The target is the PUA RNA-binding domain-containing protein from Diplodia seriata.

Target sequence: MPLVVPGINSTGDKTEEWTNHLLGKKIGDASDNMTFAKKDLPESHRVLKEGDAMTLDHNPDRLNIHVADDGTVRKVTHG

Starting nanobody, numbered sequentially like the target: QVQLVESGGGLVQPRGSLRLSCAASGFTSSIIAISWYRQAPGKEREMVSTIYSSNGYTNYSDSVKGRFTISRDNAKNTVYLHMNSLKPEDTAVYYCNALTRSGFPWGQGTQVTVSS

Folding the sequences together gives this model.
């Protein structure tokens, strides 16, 4: 039985949950308070630097990881 | 497909202790991390603690640091939240959640009530 919890926003659940694990971290070899292991990312993902052109295609399952110049994750979206 | 079942909630007096359990079943090798969240009536859900499967790294929200401890029993596929020095502010429904590459299954929740 699927568990739908009152007060949980279903529209943004996957983006919100990835944000909870990625924001403020860098992509690296292991997961801890400063890094998230690259191998644990979804198959459909991309890493975008500030100012990168985004394609006009839309893939609702693709995880877009927006990073600063130093590699720190600033924002997560899907599309 | 991962299923999570919480247990261990109840009524406890202030400064008391309680242990919550999050039993995982199904494709548990896909679990990257297990987190505890809580939601008090009229408030937004908030993260409480997380434990990562690969290296056992843990973190805690500031509101529970020093009072709560998250741990894992790999043989039982169960994650525990050991709650000490409980305060009325800890009253909430506690949920466990798994991060996997393909989804974020939630448990059904277990009520914790701390009352004087």
């Amino acid at each position: 039985m699927p568990l739908v919890v009152p007060g949980i926003n279903s529209t943004g659940d996957k983006t919100e949950e990835w944000t909870n694990h990625l924001l403020g971290k860098k992509i690296g070899d292991a997961s801890d308070n400063m890094t998230f292991a690259k191998k644990d990312l979804p198959e459909s993902h991309r890493v975008l630097k500030e100012g990168d052109a985004m394609t006009l295609d839309h893939n609702p399952d693709r995880l877009n990881i927006h990073v600063a110049d130093d590699g720190t994750v600033r924002k997560v979206t899907h599309g | 497909q991962v299923q999570l079942v919480e247990s261990g909630g109840g009524l406890v007096q202030p400064r008391g202790s309680l242990r919550l359990s999050c039993a995982a079943s199904g494709f548990t090798s896909s679990i990257i991390a297990i987190s505890w969240y809580r939601q008090a009536p009229g408030k937004e859900r908030e993260m409480v603690s997380t434990i990562y499967s690969s290296n056992g790294y843990t973190n805690y929200s500031d509101s529970v640091k020093g009072r709560f401890t998250i741990s894992r029993d790999n043989a039982k596929n169960t994650v525990y939240l050991h709650m000490n020095s409980l305060k009325p502010e800890d009253t909430a429904v506690y949920y466990c959640n798994a991060l996997t590459r393909s989804g974020f299954p939630w448990g059904q929740g277990t009520q914790v009530t701390v009352s004087s």

All structures and effects described here come from computation, and none has been measured in an experiment.

What happens when the nanobody takes two swaps together, Tyr57 to Ala in CDR2 and Thr100 to Ile in CDR3?

Result: Predicted affinity is higher, and both swaps are kept. Tyr57 lies against the target's Asp32 and Asn33, while the smaller Ala reaches only Asp32. Nearby, binder Tyr52 gains contact with Asp32, and the hydrogen bond to the backbone of target Ser31 passes from binder Asn55 to Ser54, with Asn55 now bonding to Asp32. Position 100 only grazes target Trp18 before and after. Removing the ring may let CDR2 settle differently, but neither swap can be credited alone.

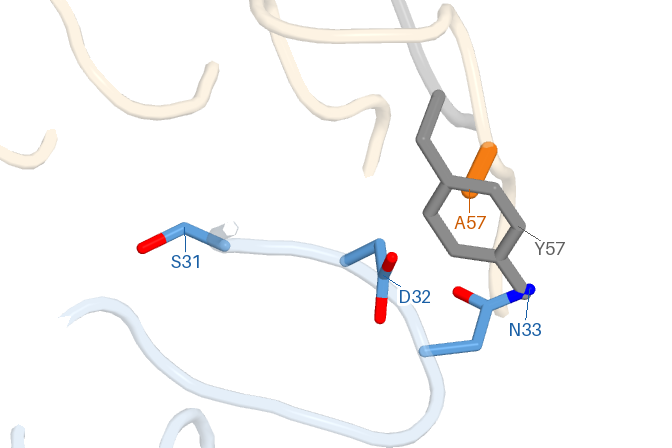
Tyr57 to Ala beside target Ser31, Asp32 and Asn33, with the old side chain in gray, the new one in orange and the target's residues in blue. Here and below, any dashes link polar atoms that lie close in one sampled model; a bond that most other predictions lack is treated as absent in the text.

How does this new design respond to Ile32 to His in CDR1, combined with Phe104 to Asn in CDR3?

Result: The mutant ranks far worse and is dropped. Ile32 rests on target Asp40, and Phe104 covers target Lys14, Glu17 and Trp18. After the swaps, no reliable binding pose emerges. Both replace a hydrophobic side chain with a polar one, so lost nonpolar packing is a plausible cause, though their separate effects are unknown.

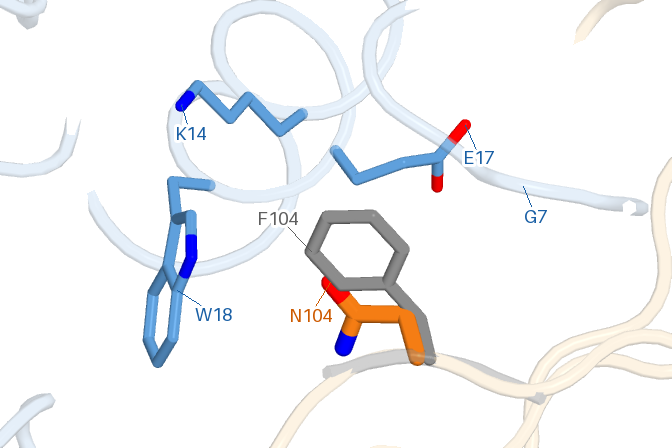
Phe104 to Asn, overlaid on the earlier design's pose, with target Gly7, Lys14, Glu17 and Trp18.

What does Phe104 to Pro do as a single swap?

Result: The predicted loss is large, and Phe104 stays. The mutant cannot be placed on the target with confidence. Proline is nonpolar, but its small ring probably cannot cover Trp18 and the carbon stretches of Lys14 and Glu17 on the target as phenylalanine does. It also restricts the backbone, which may reshape CDR3.

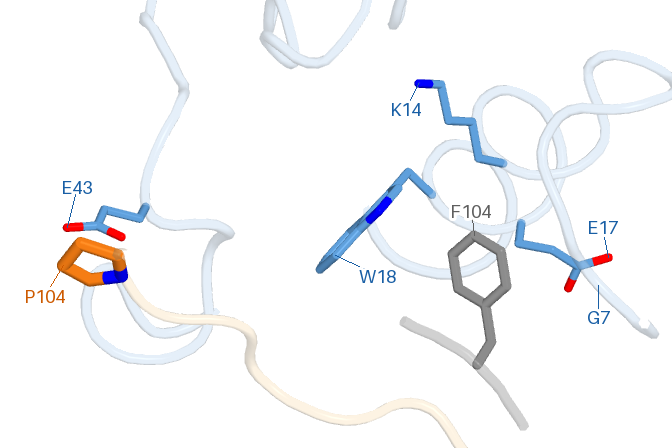
Phe104 to Pro, overlaid on the earlier design's pose, with target Gly7, Lys14, Glu17, Trp18 and Glu43.

Over in CDR2, what is the effect of Tyr52 to Ser?

Result: Predicted affinity is much lower, so the swap is set aside. Tyr52 hydrogen-bonds to the target's His21 and Lys25 while packing against its Ser31 and Asp32. With Ser, the pose becomes uncertain. Serine keeps a hydroxyl, but presumably holds it too close to the backbone to reach the same partners, and it has no ring to pack with.

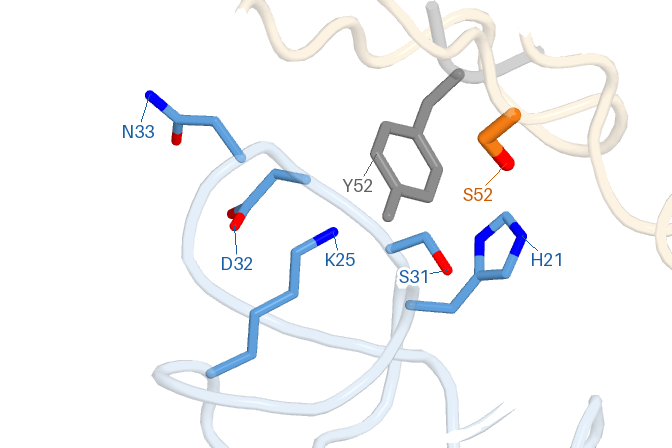
Tyr52 to Ser with target His21, Lys25, Ser31, Asp32 and Asn33.

How does the design fare with Leu99 to Lys in CDR3?

Result: It ranks far worse, and Leu99 is retained. The leucine sits against three aromatic target residues, Trp18, His21 and Phe36, whereas the lysine mutant has no dependable pose. Burying a charge among these rings would mean stripping away its water, a likely reason for the loss.

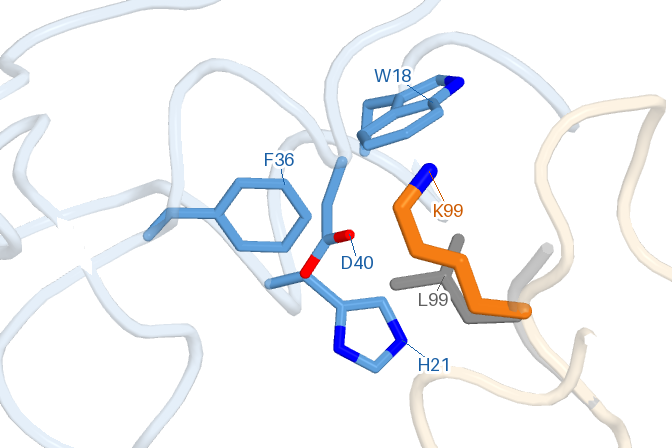
Leu99 to Lys, overlaid on the earlier design's pose, with target Trp18, His21, Phe36 and Asp40.

What follows from pairing Ala57 to Phe in CDR2 with Leu99 to Pro in CDR3?

Result: The pair brings a large predicted loss, and neither swap is carried forward. Ala57 touches target Asp32 and Leu99 meets the aromatic cluster, but the mutant's contacts cannot be read because its placement is unreliable. Proline may fill the cluster poorly or bend the loop, and phenylalanine may crowd CDR2. This mutant cannot separate those possibilities.

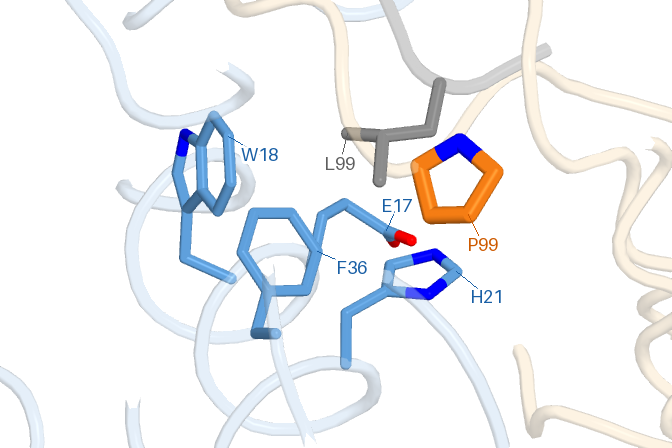
Leu99 to Pro, overlaid on the earlier design's pose, with target Glu17, Trp18, His21 and Phe36.

What comes of Asn55 to Thr in CDR2?

Result: This is a predicted gain, and the mutant becomes the best design so far. Asn55 hydrogen-bonds to target Asp32. Thr55 instead packs against Asp32 and bonds to the backbone of target Ser31, while binder Ser54 gives up its own bond to that backbone. With a hydroxyl and a methyl on one short side chain, threonine seems well suited to bonding and packing at once on this target loop.

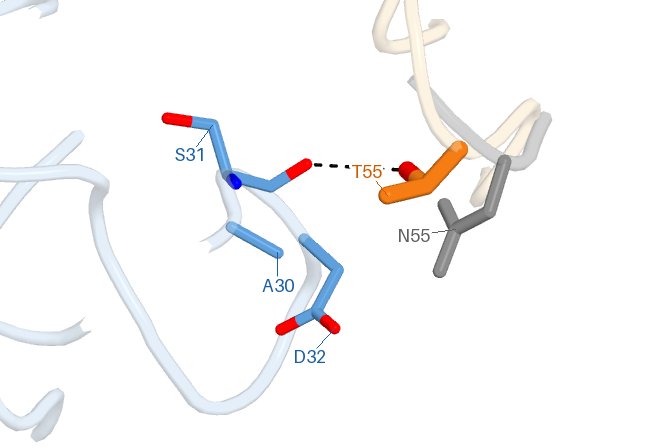
Asn55 to Thr with target Ala30, Ser31 and Asp32.

With Thr55 in place, what does Asn97 to Lys do in CDR3?

Result: The mutant ranks better and takes over as the best design so far. Asn97 hardly reaches Glu17 on the target's helix, but the longer, positive Lys97 lies along it and forms a salt bridge. Binder Tyr37, in the framework, loses its hydrogen bond and packing with Glu17, and binder Phe104 loses contact with target Trp18. The charge pair apparently outweighs those losses. Unlike position 99, this site puts lysine directly opposite an acidic partner.

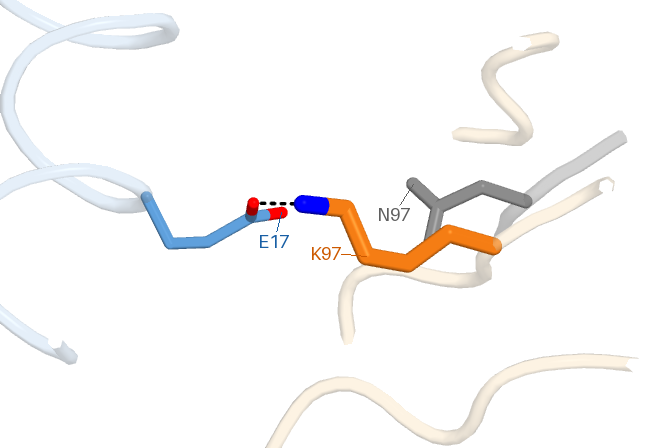
Asn97 to Lys with target Glu17.

Turning to CDR1, how does Ile32 to Met compare?

Result: Predicted affinity falls sharply, and Ile32 remains. In the best design so far, the isoleucine packs against both Phe36 and Asp40 of the target. The methionine mutant yields no trustworthy pose. Both residues are hydrophobic, which suggests that shape matters here: a long, flexible chain may not substitute for a compact, branched one.

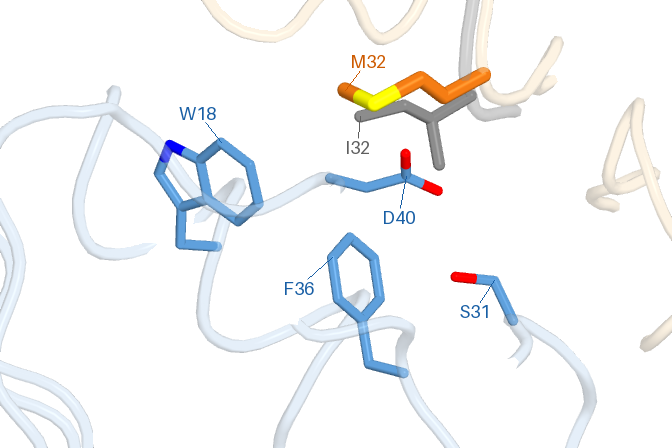
Ile32 to Met with target Trp18, Ser31, Phe36 and Asp40.

What about Ile100 to Phe in CDR3?

Result: Predicted affinity is essentially unchanged, and the design keeps Ile100. Either side chain only brushes target Trp18. The position seems to lie at the margin of the interface, where a larger ring finds little more to touch.

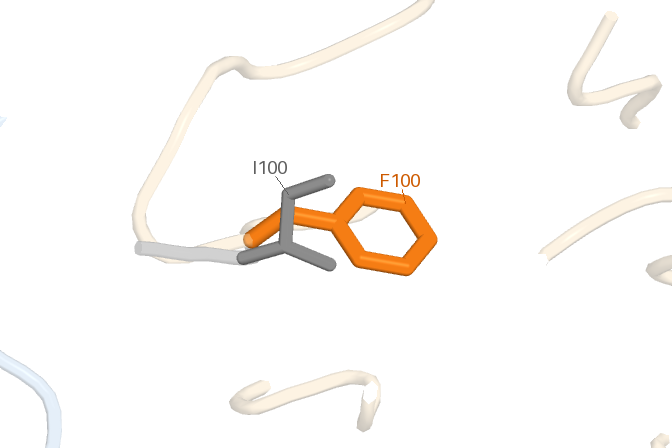
Ile100 to Phe, with no target residue close enough to be drawn.

How does Phe104 to Pro behave now that the design carries Thr55 and Lys97?

Result: Again it ranks far worse and is discarded. Here Phe104 packs against target Asp13, Lys14 and Glu17, while Pro104 only skims target Asn9 and Glu17. Two framework contacts appear, a salt bridge from binder Arg45 to target Asp13 and packing of binder Met47 on target Asn20. They do not appear to make up for the broad aromatic surface that is lost.

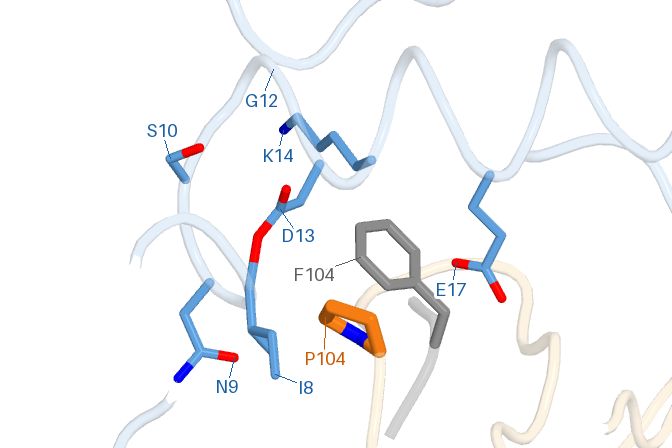
Phe104 to Pro with target Ile8, Asn9, Ser10, Gly12, Asp13, Lys14 and Glu17.

Elsewhere in CDR3, what happens with Arg101 to His?

Result: A large predicted loss follows, so Arg101 stays. Arginine packs against target Asp40 and hydrogen-bonds to the backbone at target Lys39 and Leu41. Histidine keeps the Asp40 contact and the Lys39 bond but loses the bond to Leu41. It is probably too short to span both backbone sites, and being mostly neutral, it may suit this acidic neighborhood less well.

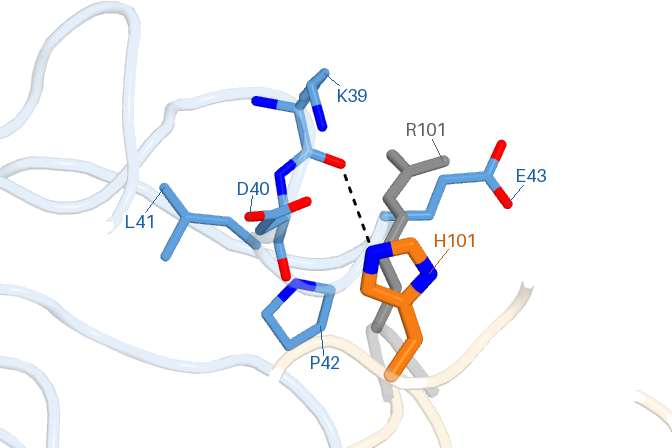
Arg101 to His with target Lys39, Asp40, Leu41, Pro42 and Glu43.

What is the combined effect of Tyr52 to Leu in CDR2 and Lys97 to Ala in CDR3?

Result: Predicted affinity is far lower, and both swaps are rejected. No convincing pose remains. Leucine cannot make Tyr52's hydrogen bonds to target His21 and Lys25, and alanine cannot make Lys97's salt bridge to target Glu17. Either loss could contribute, and their shares are unknown.

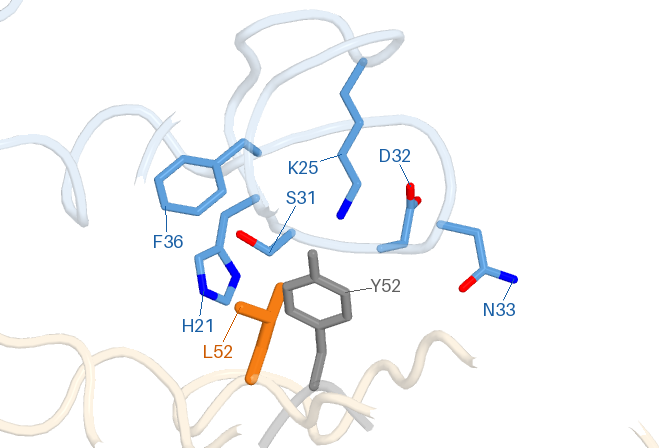
Tyr52 to Leu with target His21, Lys25, Ser31, Asp32, Asn33 and Phe36.

What does Ile32 to Gly do in CDR1?

Result: The mutant ranks much worse and is not kept. Isoleucine's packing on target Phe36 and Asp40 shrinks to a faint touch on Asp40. Binder Ser54 regains its bond to the target's Ser31 backbone, and binder Phe104 trades target Lys14 for Trp18. Glycine likely leaves a gap that these shifts cannot offset, and it may loosen the loop.

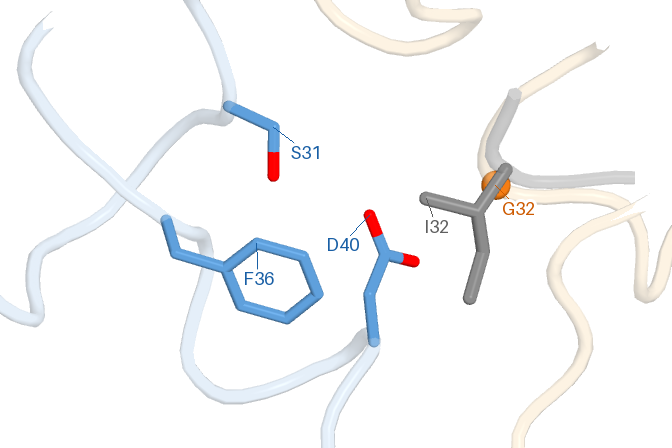
Ile32 to Gly with target Ser31, Phe36 and Asp40.

How does the design take Thr50 to Ala in CDR2?

Result: The predicted loss is large, and Thr50 is retained. Threonine makes only a glancing contact with target His21, and alanine has no consistent contact at all. Binder Asn59 also loses its hydrogen bond to target Asn33. These small changes do not fully explain the drop, though Thr50 may help hold its neighbors in place.

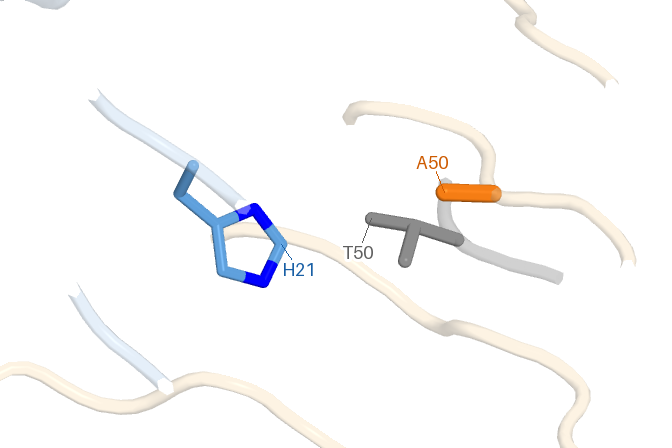
Thr50 to Ala with target His21.

Back in CDR1, what comes of Ile32 to Phe?

Result: It ranks far worse, leaving Ile32 in place. Where isoleucine fits against target Phe36 and Asp40, the phenylalanine mutant gives no secure pose. The ring may be too bulky. Together with Met and Gly, this points to a site that is selective about both size and shape.

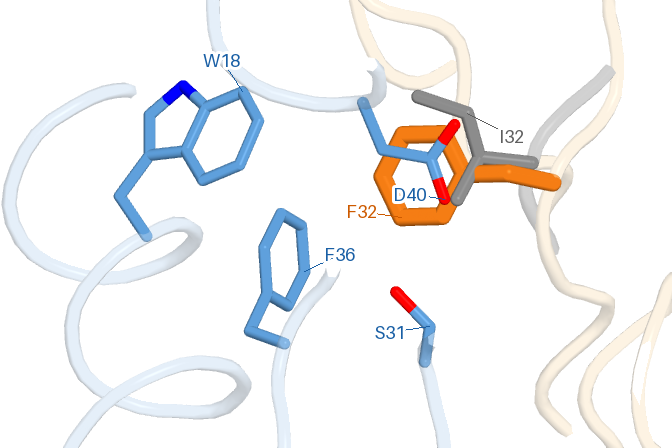
Ile32 to Phe with target Trp18, Ser31, Phe36 and Asp40.

What is the outcome of Tyr52 to Asp in CDR2?

Result: Predicted affinity is much lower, and Tyr52 stays. The mutant's placement is too uncertain to show contacts. Aspartate could in principle pair with target Lys25, but it is short and would bring a negative charge near target Asp32. Like serine and leucine, it lacks tyrosine's combination of a ring and a far-reaching hydroxyl, which this site appears to need.

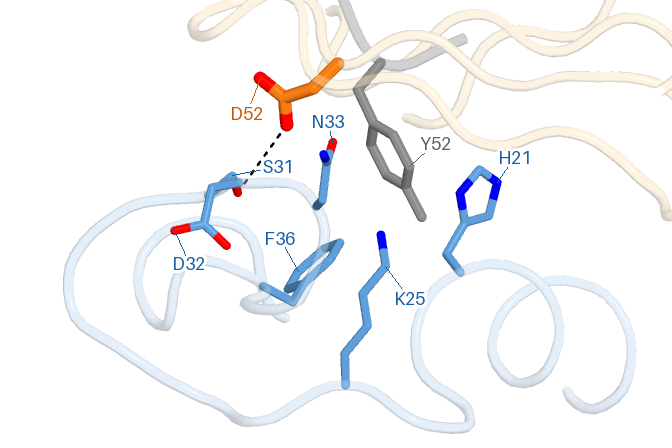
Tyr52 to Asp with target His21, Lys25, Ser31, Asp32, Asn33 and Phe36.

The best design overall carries Asn55 to Thr, Tyr57 to Ala, Asn97 to Lys and Thr100 to Ile. It ranks far better than the starting nanobody, and its interface is predicted with confidence.

Final sequence: QVQLVESGGGLVQPRGSLRLSCAASGFTSSIIAISWYRQAPGKEREMVSTIYSSTGATNYSDSVKGRFTISRDNAKNTVYLHMNSLKPEDTAVYYCKALIRSGFPWGQGTQVTVSS

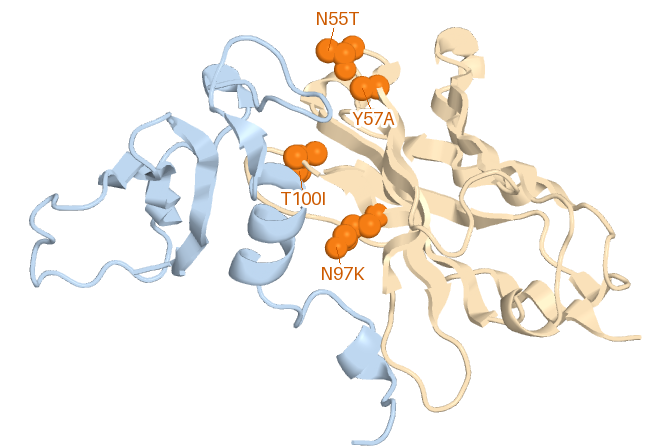
The whole final complex, with the target in pale blue, the binder in pale orange and the side chains that differ from the start as orange spheres.

For this target, the predictions favor hydrophobic side chains of the right shape at three binder positions: Leu99 against the target's Trp18, His21 and Phe36, branched Ile32 against its Phe36 and Asp40, and aromatic Phe104 across its Asp13, Lys14 and Glu17. They also favor long side chains with polar tips, with Tyr52 reaching target His21 and Lys25, Lys97 pairing with target Glu17, and Arg101 bonding to the target backbone at Lys39 and Leu41. At the target's Ser31 and Asp32 loop, binder Thr55 is preferred to Asn. Binder Ala57 fits there too, though it is never tested alone, and position 100 accepts Ile or Phe about equally.

The predictions argue against a positive charge at binder position 99, proline at 104, shorter side chains at 52 or 101, and enlarging or removing the side chain at 32. They also favor keeping Thr50, despite how little of the target it touches.